# Side-chain replacements in a nanobody against a PadR family regulator

The site on this PadR family transcriptional regulator posed a mixed chemical problem: acidic and basic loop residues lay alongside nonpolar helix side chains and exposed backbone groups. Any polar group that a binder covered there would need a partner to replace the water it lost. All structures and outcomes below came from computation, with no experimental measurement.

Target sequence: MDYSVDADMSPPLIECLGGVETVGDALSLIAACGEHDTDRVLLQASALPPSFFELSTGFAGEFIQKLVNYRLRVAGVFPPDRAYPERFREYLLEARRGPQFRAFVQRPDALVWLGSV

Starting nanobody, 124 residues: QVQLQESGGGLVQAGGSLRLSCAASGRTFSIRRIGWFRQAPGKEREFVATVNWIFGRTVYADFVKGRFTLSRDNAKNMVYLQMNSLKPEDTAVYYCGAALSLNGLYNEENYQYWGQGTQVTVSS

Modelled complex:
């Protein structure tokens, strides 16, 4: 599991950079939040395995559910210059308005939401 | 809504100990932090210690490190402040506050719910 911590944000930000292979790897991000006294997580599309983007695997649903069960605020950054399966793009439309998991096109917008009260 | 009630204050000699309790009720699922603040007469309310409600991480003001210990019992919705090696300078009304967000961990403005306070008096 590769993640960085931005301690200058309030609360600190945990940014997942890679090493997500199983649904259980969500527990590593949860542990990082406990260690760094935060509930703010950023997921980069490049850090997520192919199975995350194939909704029929159930990976995305289970992975995100584990994070939100610990009351984390989770942003995902999914740039438009990458091809996503059609069903995943439909999922992103719903996730744009999510209260606990929210999808963004650009990292700066995700950071604004993660830093808000 | 969240309701908070402090207890355990009193009069103690310098070098002594007290344990303060903060009981939370109401919509306690919404709580992200419980913090202790204190206010001496004529002074502004100052941060003492806070705990992350979910993960239990504690943060202390520098002036109380090593003397005060914060703990929580989420099953009972209780937070405890064990105050050891008390000094006359610790004399104040102690308030517990509940924050619904982790933002601004030292800022009393981020604590939306407060108890009535409990007096701690440390005699020389």
């Amino acid at each position: 599991m590769d993640y960085s911590v931005d301690a200058d944000m309030s609360p600190p930000l945990i940014e997942c950079l890679g090493g997500v292979e199983t649904v259980g790897d969500a527990l590593s991000l949860i542990a990082a939040c406990g260690e760094h006294d935060t509930d703010r997580v950023l997921l980069q599309a490049s850090a997520l395995p192919p199975s995350f983007f194939e909704l029929s695997t159930g990976f995305a649903g289970e992975f995100i559910q584990k994070l939100v069960n610990y009351r984390l605020r989770v942003a995902g950054v999914f740039p438009p210059d990458r091809a996503y399966p059609e069903r995943f793009r439909e999922y992103l439309l719903e996730a744009r308005r999510g209260p606990q998991f929210r999808a963004f096109v650009q990292r700066p917008d995700a950071l604004v939401w993660l830093g808000s009260v | 809504q969240v309701q908070l009630q402090e207890s355990g204050g009193g009069l103690v000699q310098a070098g002594g100990s007290l344990r303060l309790s903060c009981a939370a009720s109401g919509r306690t699922f919404s709580i992200r932090r419980i913090g202790w603040f204190r206010q001496a007469p004529g002074k502004e309310r100052e941060f003492v210690a806070t705990v992350n409600w979910i993960f239990g991480r504690t943060v202390y003001a520098d002036f109380v490190k090593g003397r005060f210990t914060l703990s929580r019992d989420n099953a009972k919705n209780m937070v405890y402040l064990q105050m050891n090696s008390l000094k006359p300078e610790d004399t104040a009304v102690y308030y517990c506050g509940a924050a619904l967000s982790l933002n601004g961990l030292y800022n009393e403005e981020n604590y939306q719910y407060w108890g009535q306070g409990t007096q701690v008096t440390v005699s020389s």

Residues were numbered sequentially along each chain, without an antibody numbering scheme. Every replacement was made in the nanobody, on the running best, which was initially the starting sequence.

## Phe29→Tyr and Asn52→Val

Phe29 in CDR1 hydrogen-bonded through its backbone to target Arg71, and Asn52 in CDR2 hydrogen-bonded to target Asp37. For this variant, the predicted strength of binding shrank sharply, and no reliable complex emerged. Valine lacks a side-chain donor for Asp37, a plausible cause, although tyrosine may have contributed.

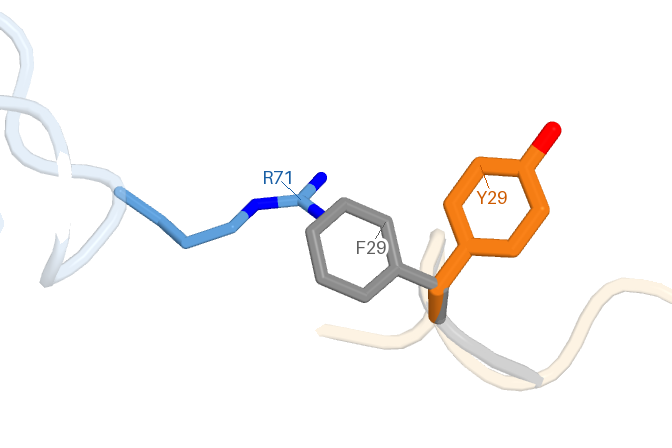
Phe29→Tyr near target Arg71, overlaid on the earlier pose, with the old side chain gray, the new one orange and target residues blue. Only one of the repeated predictions is pictured each time, with dashes for its possible hydrogen bonds; some don't hold up in repeat predictions, and the text doesn't count them.

## Ser101→Arg

Ser101 in CDR3 only grazed target Arg40 and Val117. For this variant, the modelled interface bound worse. Arg101 packed against Val117, but nanobody Asn103 lost its hydrogen bond to Arg40. A bulky cation near that arginine may have disturbed the local arrangement.

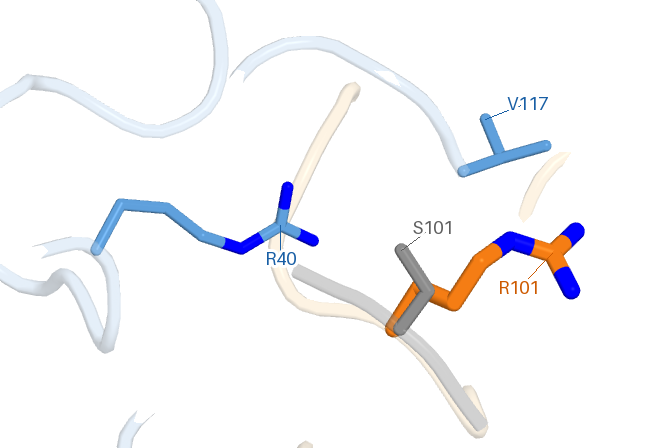
Ser101→Arg with target Arg40 and Val117.

## Arg57→Lys

Arg57 in CDR2 hydrogen-bonded to the backbone of target Glu35 and rested against Asp37. Predicted affinity following the replacement turned out higher, and this design became the running best. Lysine kept the same contacts and charge, so the contacts did not explain the gain; its smaller tip may have fitted more easily.

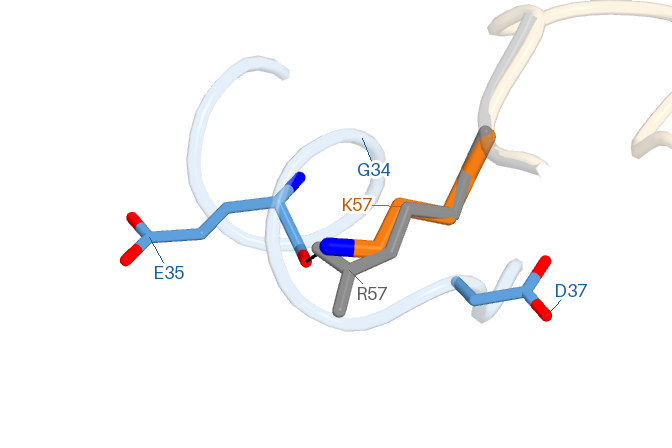
Arg57→Lys with target Gly34, Glu35 and Asp37.

## Asn103→Trp

Asn103 in CDR3 hydrogen-bonded to target Arg40 and the backbones of Ser10 and Gly115, and lay against Val117. The replacement was expected to weaken binding severely, and the nanobody could not be placed with confidence. A rigid indole was probably too large here and unable to reproduce the amide's hydrogen bonding.

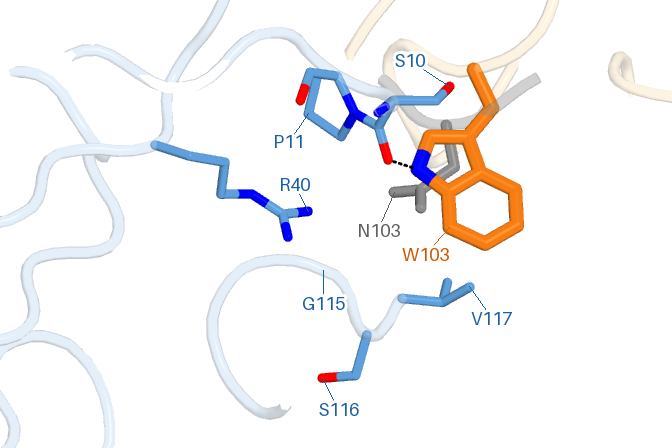
Asn103→Trp with target Ser10, Arg40, Gly115 and Val117.

## Ile54→Gln and Phe55→Leu

In CDR2, Ile54 leaned on target Arg71, while Phe55 covered target Ile30, Cys33, Gly34, Tyr70 and Leu72. With both replacements in place, predicted binding was far weaker than for the running best, and the binding mode was uncertain. Leucine may have underfilled this largely nonpolar patch, or glutamine may have packed poorly against Arg71.

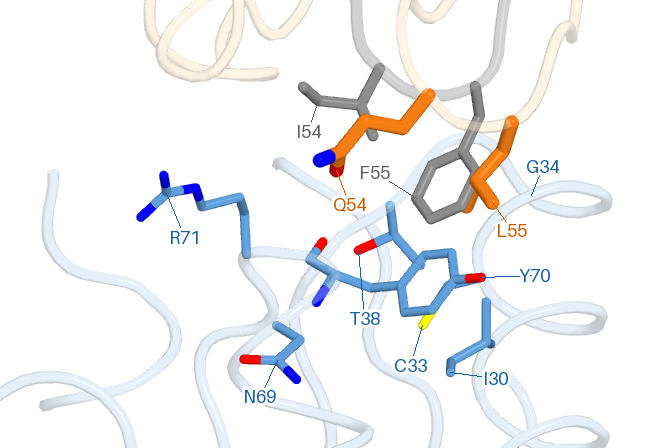
Ile54→Gln and Phe55→Leu with target Ile30, Cys33, Gly34, Tyr70 and Arg71.

## Arg32→Glu

Arg32 in CDR1 formed a salt bridge with target Asp39 and lay against target Arg71 despite their like charges. For this variant, the computed strength of binding fell steeply, with no dependable pose. Glutamate would repel Asp39, and any attraction to Arg71 apparently failed to compensate.

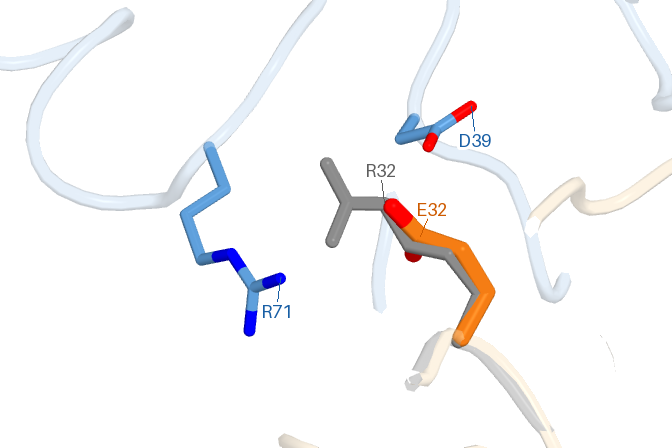
Arg32→Glu with target Asp39 and Arg71, overlaid on the earlier pose.

## Arg33→Thr and Asn52→Gln

Both nanobody residues engaged target Asp37, Arg33 from CDR1 by a salt bridge and Asn52 by a hydrogen bond. The variant's interface was predicted to bind much worse, and its geometry was unresolved. Threonine removed the charge and glutamine lengthened the amide's reach, so either could have left the carboxylate poorly paired.

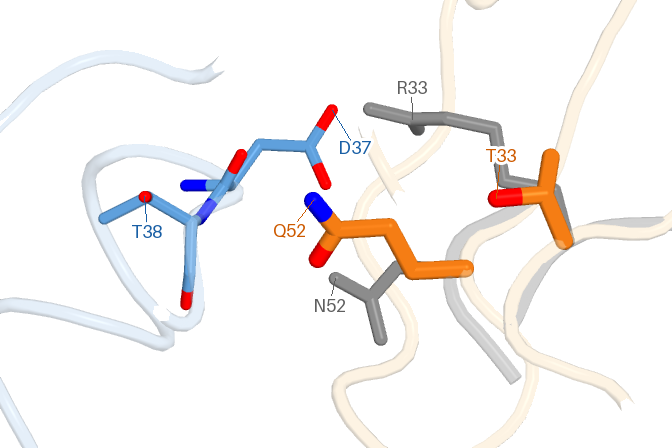
Arg33→Thr and Asn52→Gln with target Asp37 and Thr38, overlaid on the earlier pose.

## Arg32→Lys and Asn103→Gln

Nanobody Arg32 paired with target Asp39 beside Arg71, and Asn103 bonded to target Arg40 and the Ser10 and Gly115 backbones. Computed affinity following these replacements turned out higher, making this the running best.

Lys32 kept the salt bridge and added a hydrogen bond to the Arg71 backbone, while the backbone of nanobody Ser30 also bonded to Arg71. Gln103 gave up Arg40 but retained its backbone partners and packed against target Ser10 and Pro11 as well as Val117. Both side chains preserved the original chemistry with an altered reach, which may have improved the fit; their contributions were not separated.

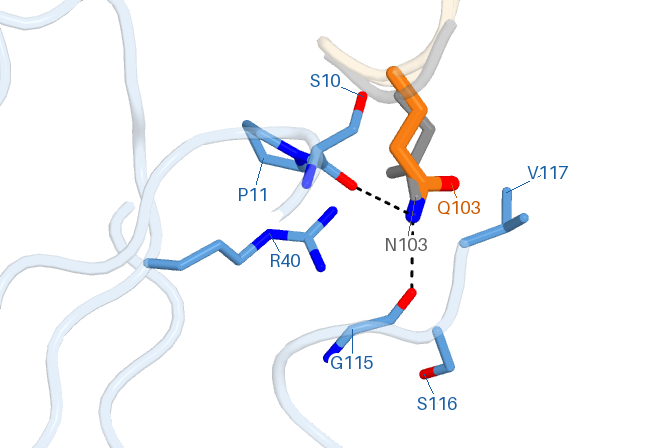
Asn103→Gln with target Ser10, Pro11, Arg40, Gly115 and Val117.

## Leu102→Phe and Gln103→Asn

Leu102 in CDR3 sat against target Pro11, Thr38 and Asp39, while Gln103 linked the target's Ser10 and Gly115 backbones. The pair was expected to weaken binding greatly and gave no credible complex. Asparagine had been accommodated at 103 earlier, so crowding by the phenyl ring was the likelier cause.

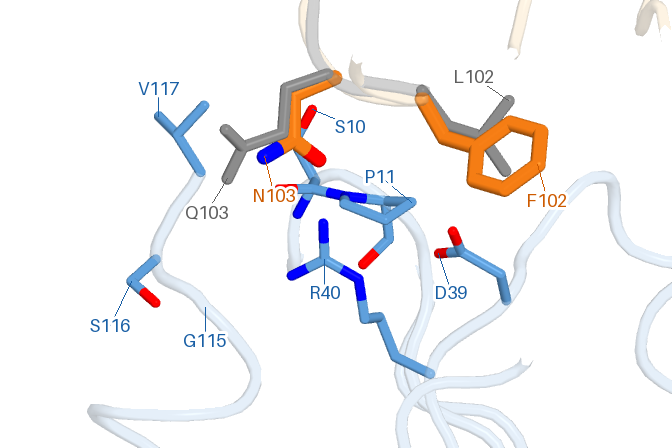
Leu102→Phe and Gln103→Asn with target Ser10, Pro11, Asp39 and Gly115, overlaid on the earlier pose.

## Leu102→Phe and Gln103→Tyr

These CDR3 positions still held Leu102 against target Pro11, Thr38 and Asp39, and Gln103 between target Ser10 and Gly115. With both aromatics in place, modelled binding was much weaker than for the running best, and no pose could be trusted. Adjacent rings probably overfilled the space, and tyrosine also removed the bridging amide.

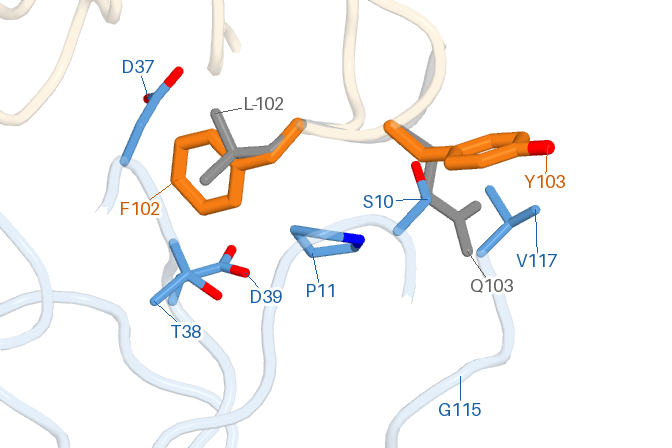
Leu102→Phe and Gln103→Tyr with target Ser10, Pro11, Thr38, Asp39 and Gly115, overlaid on the earlier pose.

## Phe29→Trp and Arg33→Pro

In CDR1, the Phe29 backbone bonded to target Arg71, and Arg33 paired with target Asp37. For this variant, the predicted strength of binding dropped markedly, leaving its placement in doubt. Proline removed the charge and could have distorted the loop, while the effect of the larger ring at 29 remained unknown.

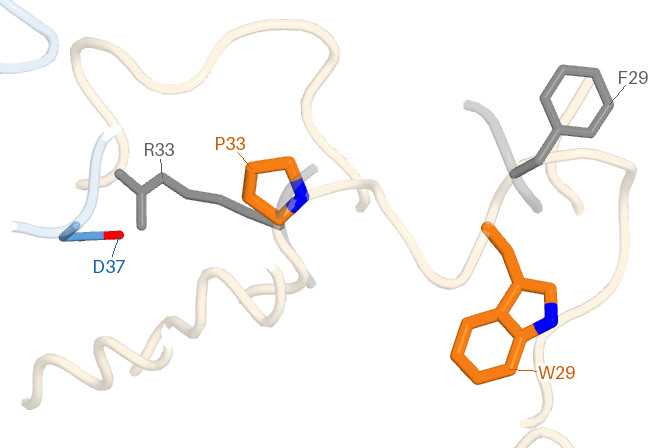
Phe29→Trp and Arg33→Pro with target Asp37, overlaid on the earlier pose.

## Leu105→Pro and Tyr106→Gly

Neither CDR3 residue made persistent contact with the target. For this variant, the modelled interface bound better, and the design became the running best. The new residues also lacked lasting contacts, leaving the gain without a direct explanation. Proline and glycine often favor turns and may together have helped position nanobody residues 102 to 104.

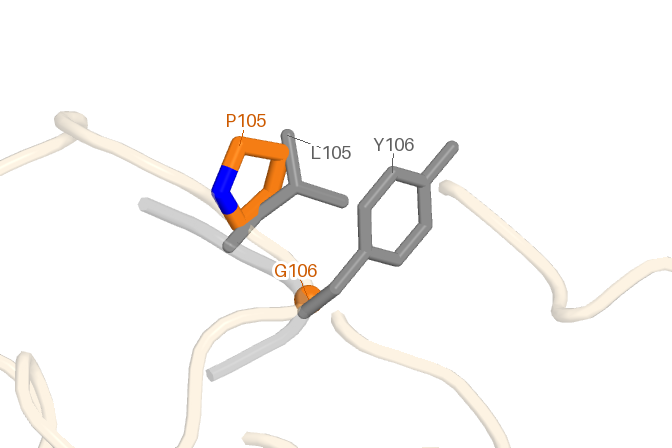
Leu105→Pro and Tyr106→Gly, with no target residue near enough to be drawn.

## Lys32→Leu and Lys57→Arg

Nanobody Lys32 engaged target Asp39 and Arg71, and Lys57 contacted the target's Glu35 backbone and Asp37. Predicted affinity following these replacements turned out far lower, with no well-defined complex. Arginine at 57 had supported a pose in the starting design, which pointed to the loss of charge at 32 as the larger problem.

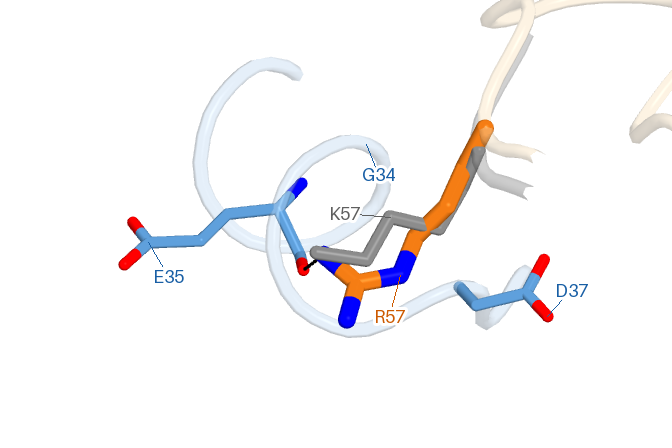
Lys57→Arg with target Gly34, Glu35 and Asp37.

## Arg33→Leu and Ile54→Thr

Nanobody Arg33 formed a salt bridge with target Asp37, and Ile54 rested on target Arg71. These replacements were expected to weaken binding drastically, and the pose was unreliable. Leucine could not pair with the carboxylate, and threonine offered less nonpolar surface to Arg71; either loss may have mattered.

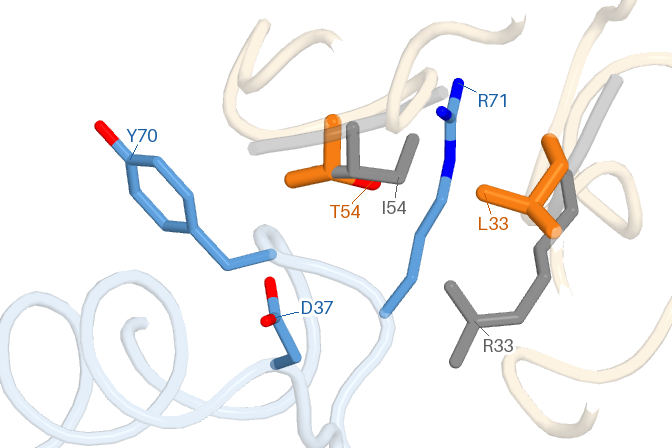
Arg33→Leu and Ile54→Thr with target Asp37, Tyr70 and Arg71.

## Ile31→Val and Lys57→Glu

Ile31 in CDR1 bonded through its backbone to target Arg71, while Lys57 bonded to the target's Glu35 backbone beside Asp37. With both replacements in place, computed binding was far weaker than for the running best, and no convincing pose was found. Valine was a conservative change, so the likelier cause was glutamate, which removed a donor and put negative charge near acidic residues.

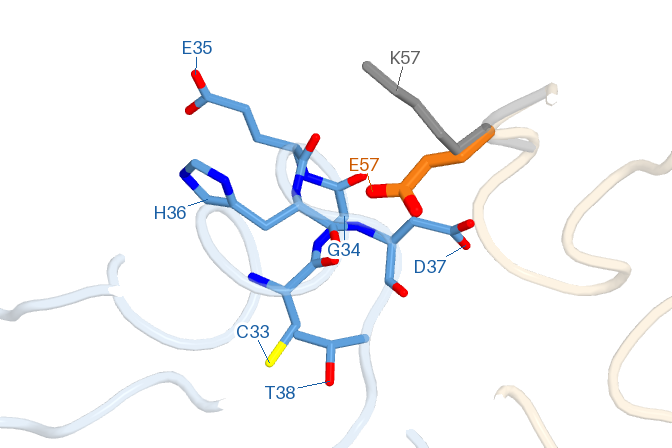
Lys57→Glu with target Gly34, Glu35 and Asp37, overlaid on the earlier pose.

## Lys32→Arg and Gln103→Asn

Nanobody Lys32 bonded to target Asp39 and the Arg71 backbone, and Gln103 spanned the target's Ser10 and Gly115 backbones. For this variant, which restored both starting residues, the predicted strength of binding shrank.

Arg32 kept the salt bridge but lost the backbone bond, and Asn103 retained only its bond to Ser10. Nanobody Lys57 also lost its bond to target Glu35. These losses were consistent with a better fit for the lysine and glutamine pair, without showing which mattered more.

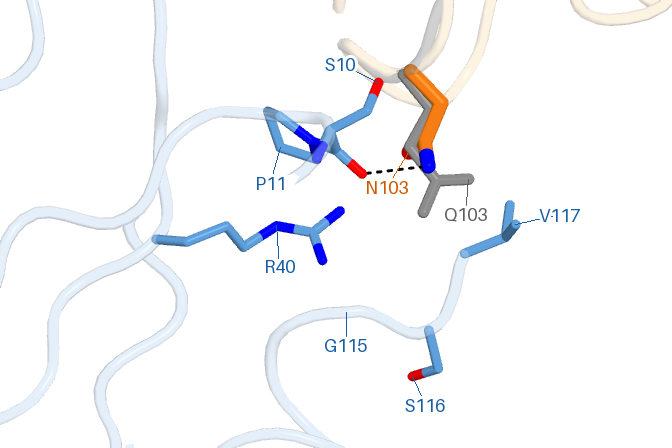
Gln103→Asn with target Ser10, Pro11, Gly115 and Val117.

## Leu102→Phe and Gln103→Asn with Pro105 and Gly106

This pair was revisited in the altered CDR3, where Leu102 still touched target Pro11, Thr38 and Asp39, and Gln103 linked target Ser10 and Gly115. The interface was predicted to bind far worse and could not be modelled reliably. Asn103 had allowed a pose in the preceding design, again suggesting that phenylalanine fitted poorly.

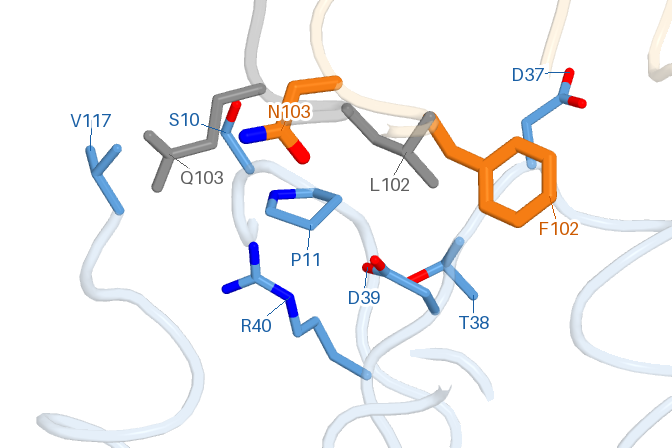
Leu102→Phe and Gln103→Asn with target Ser10, Pro11, Thr38 and Asp39.

## Ile31→Asp and Leu102→Pro

The backbone of nanobody Ile31 bonded to target Arg71, and Leu102 lay against target Pro11, Thr38 and Asp39. Computed affinity following these replacements turned out much lower, with no settled binding mode. Proline may have sacrificed packing and bent CDR3, or aspartate may have disrupted CDR1.

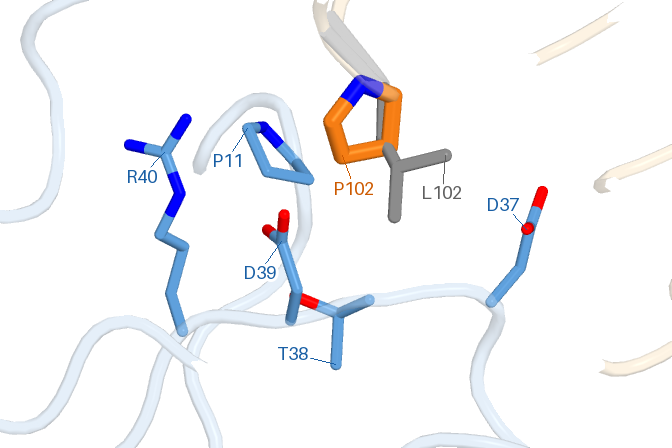
Leu102→Pro with target Pro11, Thr38 and Asp39, overlaid on the earlier pose.

## The final design and the target's preferences

The best design overall carried Arg32→Lys, Arg57→Lys, Asn103→Gln, Leu105→Pro and Tyr106→Gly. It was predicted to bind far better than the starting nanobody, through a confidently modelled interface.

Final sequence: QVQLQESGGGLVQAGGSLRLSCAASGRTFSIKRIGWFRQAPGKEREFVATVNWIFGKTVYADFVKGRFTLSRDNAKNMVYLQMNSLKPEDTAVYYCGAALSLQGPGNEENYQYWGQGTQVTVSS

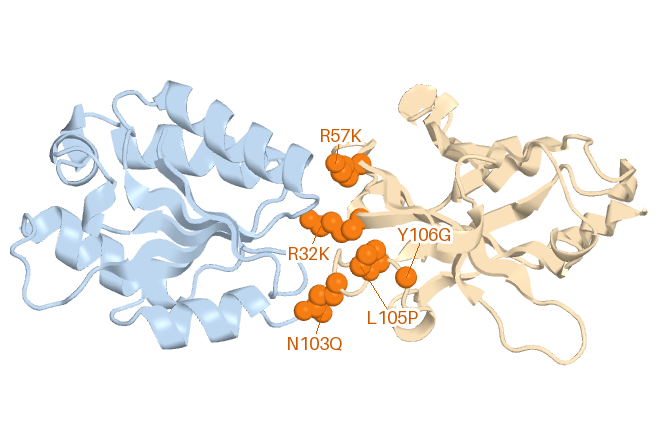
The final complex, with the target pale blue, the nanobody pale orange and side chains that differ from the start shown as orange spheres.

The predictions favored positive charge and hydrogen-bond donors facing the target's acidic stretch: Lys32 for Asp39, Arg33 and Asn52 for Asp37, and Lys57 for the Glu35 backbone. Target Arg71 was held by the nanobody backbone at 29 to 31, together with Lys32 and Ile54.

Nonpolar contact came from aromatic Phe55 on the patch around target Ile30 and Tyr70, and from aliphatic Leu102 beside target Pro11. Position 103 favored an amide reaching the target's Ser10 and Gly115 backbones, with glutamine preferred in combination with Lys32. The nanobody's Gly104 backbone also bonded to Ser10, and Pro105 with Gly106 appeared to help indirectly.

The predictions disfavored acidic residues at nanobody positions 32 and 57, arginine at 101, and aromatics at 102 or 103. Designs that removed the charge at 32 or 33, or changed 52, 54 or 55, also fared poorly, although most of this evidence came from paired replacements and did not establish each residue's share.